User: The target is the phage gp6-like head-tail connector protein from Aerococcaceae.
Target sequence: MNYLTPIINAKQIAESQRYGEQELPFIERLVLGAQALLYNAGAFIPDNPLCKVVVEMIVAHWLENRDSMNFDMKNVYNLPIAIRAQISSLQFFCELEKGDPS
Starting minibinder: PSLEERMLIAVIKALIGSASLAKVKLKVIRDNGFDVDEDEMEKIADEAEKILEDAESSPSNELDEDDVEDLAEKYKDSDVVKALLEIFLESV

Model: All structures and effects on binding here are computed by a model, with nothing measured.

User: What does Ser91Tyr do to the binder?

Model: The modelled interface is essentially unchanged, so the starting design remains the current lead. In the binder's last helix, serine hydrogen-bonds to target Asn48. Tyrosine gives up that bond but lies against target Asp47, Asn48 and Pro49, apparently an even trade.

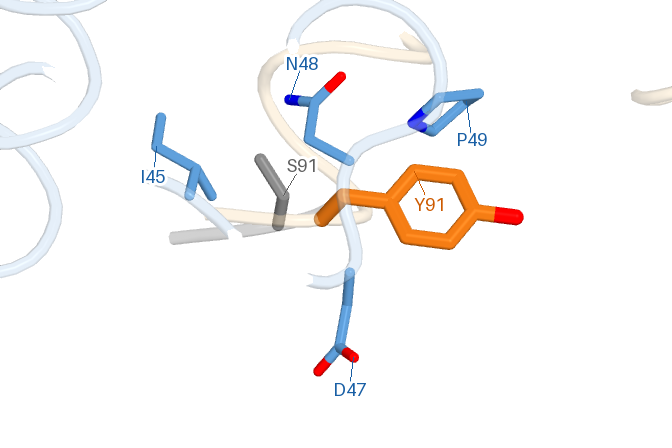
Ser91Tyr near target Asp47, Asn48 and Pro49, with the old side chain gray, the new one orange and target residues blue. Each close-up shows one of several predicted models, with close polar atoms joined by dashes; the text counts only contacts that most of the models share.

User: How about Leu63Arg?

Model: It comes out far behind in the prediction and is dropped. The binder's loop leucine rests on target Ile81, whereas arginine finds no stable partner. Nearby binder Asn61 also loses its backbone hydrogen bond to target Arg84. A charged side chain probably suits this greasy spot poorly.

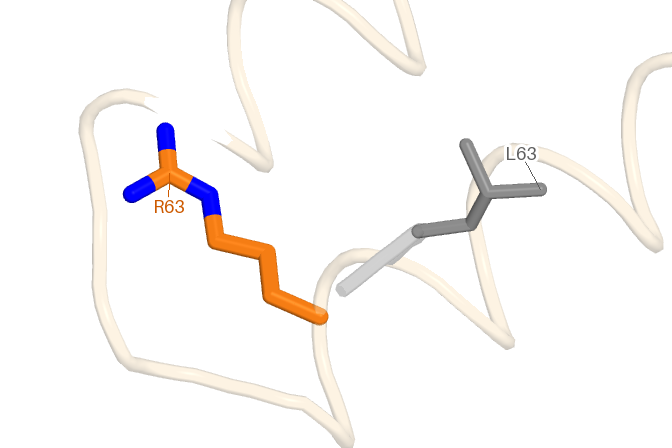
Leu63Arg, with the old binder overlaid on the new pose and no target residue close enough to draw.

User: And Leu3Tyr?

Model: It ties with the current lead and is not kept. Leucine in the binder's first helix only grazes target Phe92, Leu96 and Pro101. Tyrosine settles against Leu96, without predicted benefit.

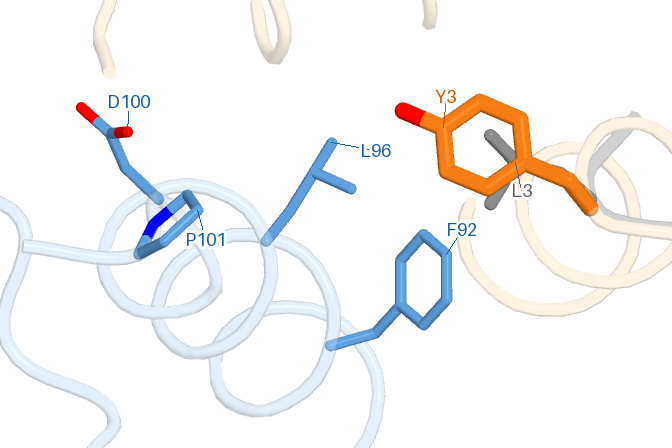
Leu3Tyr beside target Phe92, Leu96 and Pro101.

User: What happens with Lys25Trp?

Model: The modelled interface improves, and this candidate becomes the current lead. Lysine in the binder's second helix has no lasting target contact, while tryptophan covers target Leu50 and Val53. Burying these hydrophobic side chains under a broad ring plausibly outweighs losses elsewhere, including binder Gly17's backbone hydrogen bond to target Gln86.

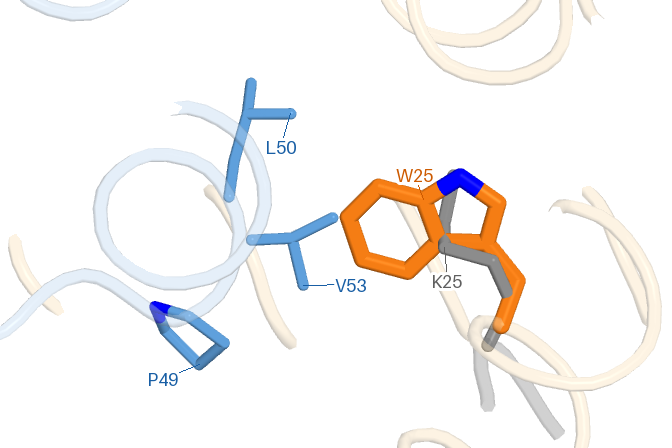
Lys25Trp beside target Pro49, Leu50 and Val53.

User: What about Leu3Val?

Model: The prediction hardly moves, so leucine stays. In the current lead it touches target Phe92, which the shorter valine merely brushes. That contact seems to matter little.

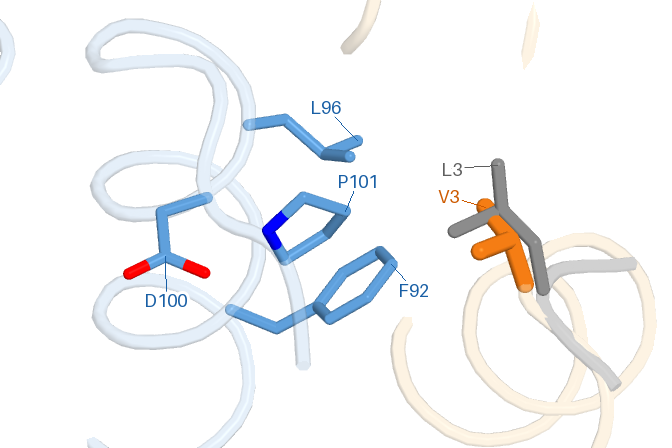
Leu3Val beside target Phe92, Leu96 and Pro101.

User: How does Ala14Val/Leu89Thr fare?

Model: It is level by the score, and neither swap is kept. Valine in the binder's first helix meets target Leu50 as alanine does, and threonine in the last helix preserves leucine's contact with target Phe93. Both may be tolerated, or their effects may cancel.

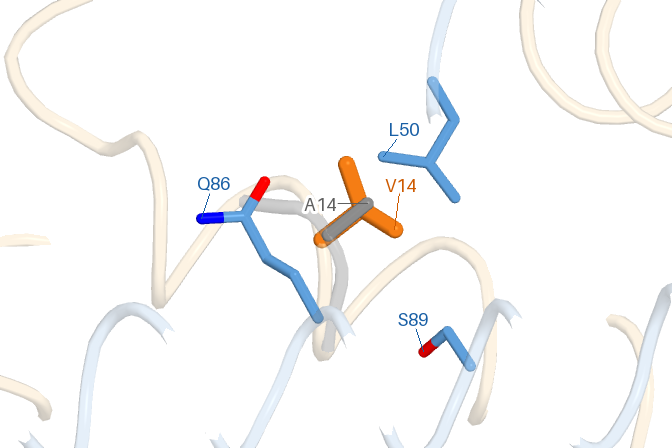
Ala14Val beside target Leu50, Gln86 and Ser89.

User: And Pro1Ser/Lys13Asn?

Model: This candidate comes out ahead in the prediction and takes over as the current lead. Neither residue at binder position 1 engages the target. Binder Lys13 touches target Ala85 and hydrogen-bonds to Ser88, while asparagine only skims that helix. Meanwhile, binder Gly17 regains its bond to target Gln86, and binder Trp25 and Val28 reach target Pro49. A shorter side chain may let the binder seat differently, but neither swap can be credited alone.

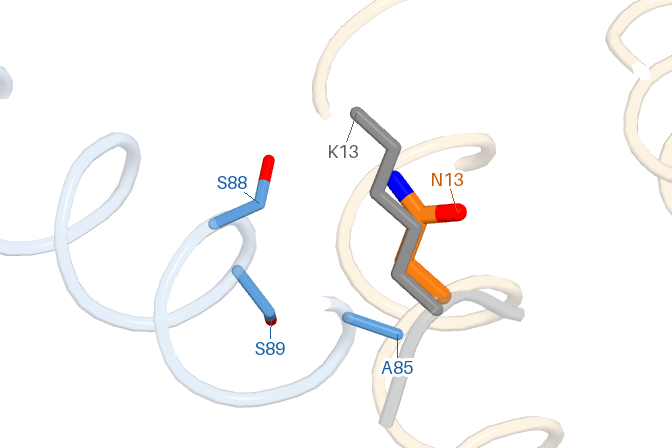
Lys13Asn beside target Ala85, Ser88 and Ser89.

User: What does Ala14Thr do?

Model: The modelled interface deteriorates, so alanine stays. Threonine keeps the contact with target Leu50 and adds a hydrogen bond to target Ser89, though binder Phe88 loses target Pro49. The contacts give no clear explanation; burying a hydroxyl may cost more than its bond returns.

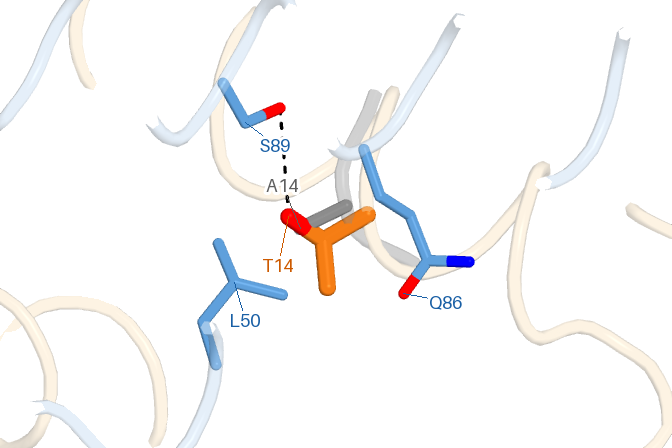
Ala14Thr beside target Leu50, Gln86 and Ser89.

User: How about Asn13Ser?

Model: It is inferior by the score and is set aside. Both residues make only glancing contact around target Ala85 and Ser89. With serine, however, binder Trp25 and Phe88 leave target Pro49, and binder Gly17 loses its bond to target Gln86. Position 13 seems to influence seating, and shortness alone is not enough.

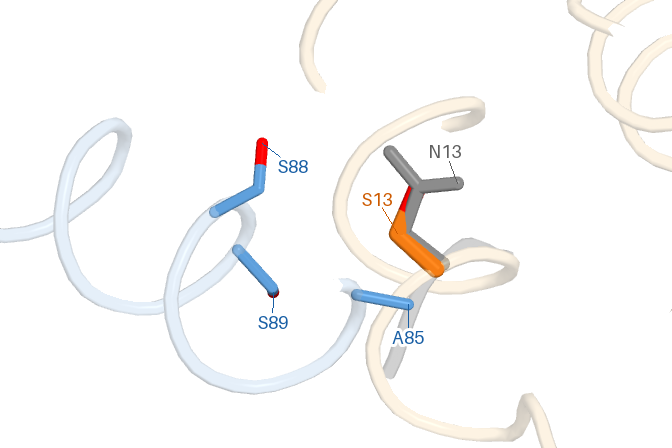
Asn13Ser beside target Ala85, Ser88 and Ser89.

User: What happens with Arg6Val/Ala14Tyr?

Model: The pair comes out behind in the prediction and is discarded. Arg6, in the binder's first helix, lies along target Phe92 and hydrogen-bonds to the backbone of target Ser102; valine retains only Phe92. Tyrosine extends alanine's reach to target Val54, Gln86 and Ser89 and bonds to Leu50's backbone, but binder Trp25 loses target Pro49. Either the missing arginine or the added bulk could be responsible.

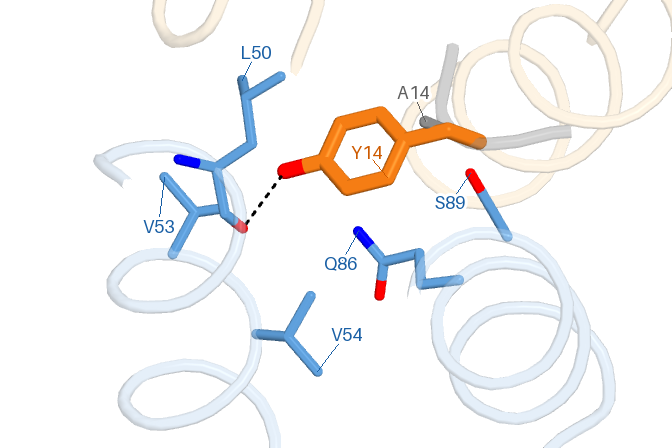
Ala14Tyr among target Leu50, Val53, Val54, Gln86 and Ser89.

User: And Trp25Phe/Ala55Asp?

Model: The modelled interface deteriorates sharply, and the current lead stands. Binder Trp25 covers target Pro49, Leu50 and Val53, while Ala55, in the binder's third helix, touches target Ile81. The candidate cannot be placed reliably, so its contacts are unknown. A smaller ring and a charge beside isoleucine are both plausible causes.

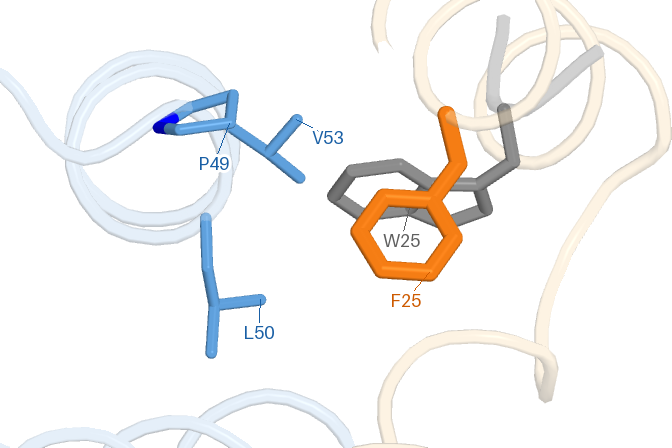
Trp25Phe overlaid on the earlier design's pose, beside target Pro49, Leu50 and Val53.

User: What about Phe88Tyr?

Model: By the score it is inferior, so phenylalanine stays. From the binder's last helix, Phe88 nestles among target Pro49, Leu50 and Phe93. Tyrosine holds the latter pair but loses Pro49, and binder Ala14 leaves target Leu50. The extra hydroxyl probably fits this largely nonpolar pocket poorly.

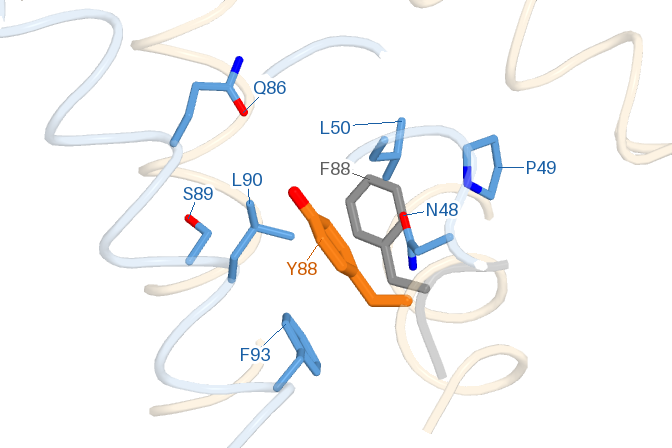
Phe88Tyr among target Pro49, Leu50, Ser89 and Phe93.

User: How does Leu8Tyr/Glu90Lys fare?

Model: The prediction is about the same, and the swaps are left out. These positions, in the binder's first and last helices, make no persistent target contact before or after, which likely explains why even a charge reversal passes unnoticed.

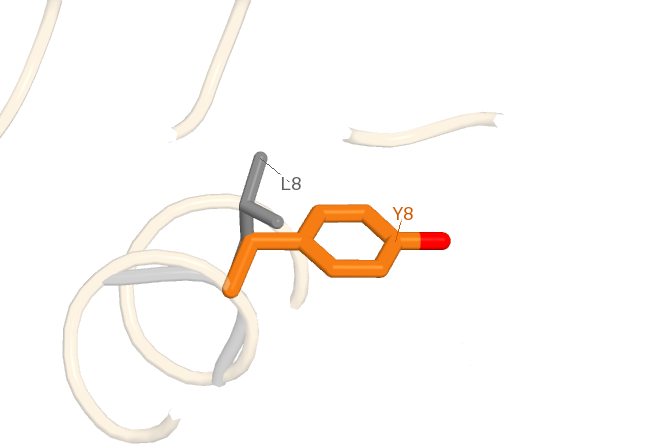
Leu8Tyr, with no target residue close enough to draw.

User: And Val92Met?

Model: The modelled interface holds steady, so valine stays. At the binder's final position, methionine exchanges target Phe93 for Leu96 while keeping Glu97. One hydrophobic contact seems to substitute for another.

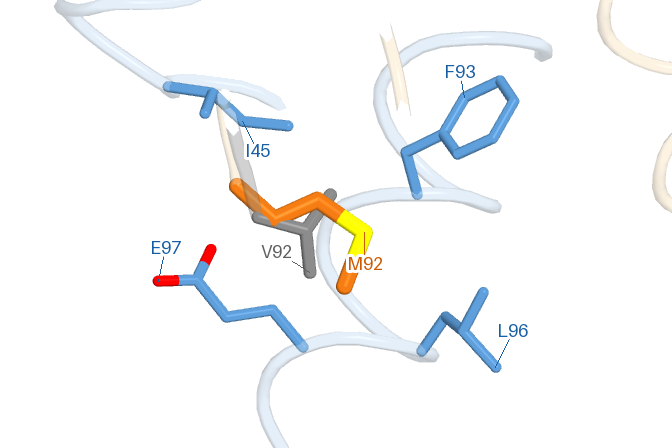
Val92Met beside target Phe93, Leu96 and Glu97.

User: What does Arg6Ile/Leu21Ala do?

Model: It falls behind in the prediction and is dropped. Isoleucine retains target Phe92 but cannot make arginine's hydrogen bond to target Ser102. In a binder loop, alanine gives up leucine's faint contact with target Val53 and Met57. The lost bond looks the likelier cause, though it is not isolated.

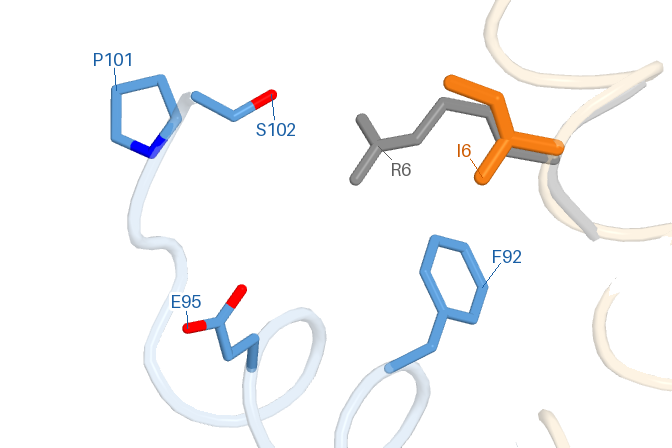
Arg6Ile beside target Phe92, Pro101 and Ser102.

User: How about Arg6Ile/Ala10Ser?

Model: This candidate is inferior by the score and is not kept. The bond to target Ser102 disappears again. Serine at binder position 10 preserves alanine's backbone bond to target Ser89 and its contacts with Phe92 and Phe93, but brings a hydroxyl near those rings. Arginine's removal is the recurring suspect, although it always accompanies another swap.

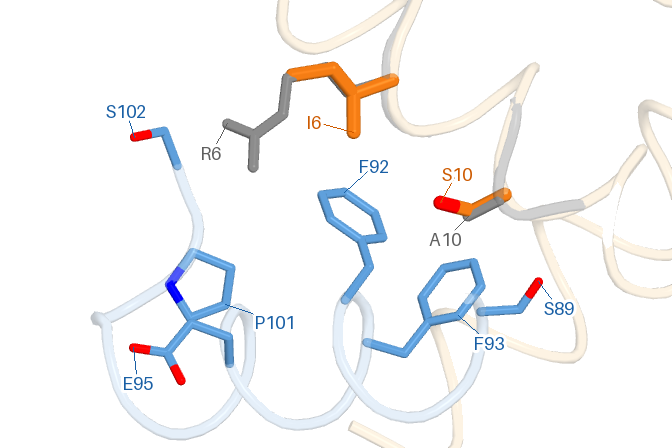
Arg6Ile/Ala10Ser beside target Ser89, Phe92, Phe93 and Ser102.

User: What happens with Leu3Ile/Phe88Tyr?

Model: The modelled interface deteriorates, leaving the current lead in place. Isoleucine keeps target Phe92 and trades Pro101 for Leu96. Tyrosine again loses target Pro49, as does binder Trp25. Since Phe88Tyr also falls behind alone, it is the probable cause.

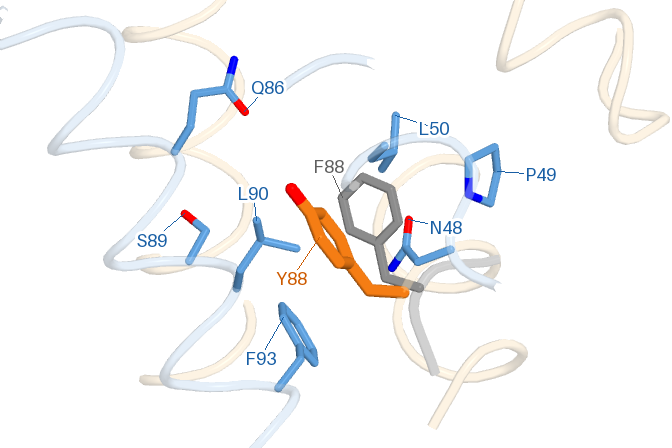
Phe88Tyr among target Pro49, Leu50, Ser89 and Phe93.

User: And Ser91Gln?

Model: It draws level in the prediction, so serine stays. Serine now simply touches target Asn48, and glutamine adds target Asp47. As with tyrosine, reaching farther along this target loop brings no evident gain.

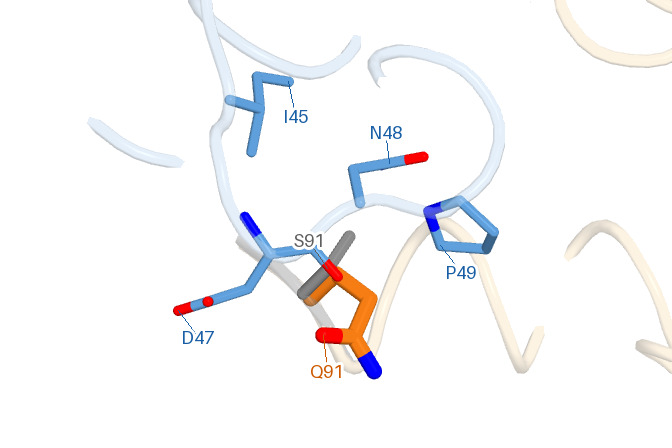
Ser91Gln beside target Asp47, Asn48 and Pro49.

User: Which design is best overall, and what does this target want?

Model: The best carries Pro1Ser/Lys13Asn/Lys25Trp. It comes out ahead of the start, with a confidently predicted interface.
Final sequence: SSLEERMLIAVINALIGSASLAKVWLKVIRDNGFDVDEDEMEKIADEAEKILEDAESSPSNELDEDDVEDLAEKYKDSDVVKALLEIFLESV

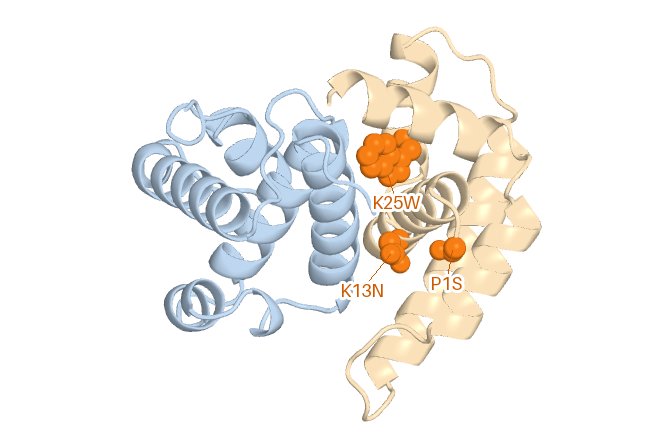
The final complex, with the target pale blue, the binder pale orange and side chains that differ from the start as orange spheres.

The predictions favor hydrophobic cover on the target's nonpolar patches. Binder Trp25 supplies a broad ring over target Pro49, Leu50 and Val53, and binder Phe88 a hydroxyl-free ring between target Pro49, Leu50 and Phe93. Binder Leu52, Ala55 and Leu63 surround target Ile81, where charged replacements look best avoided. Binder Met7, Ala10, Leu85 and Leu89 line target Phe92 or Phe93.

Along the binder's first helix, the predictions favor asparagine over serine at 13, a small nonpolar residue at 14 and, less certainly, arginine at 6 to reach target Ser102's backbone. Binder positions 3, 91 and 92 appear tolerant. Avoid tyrosine at binder position 88 and threonine at 14, where even an added hydrogen bond accompanies a poorer predicted interface.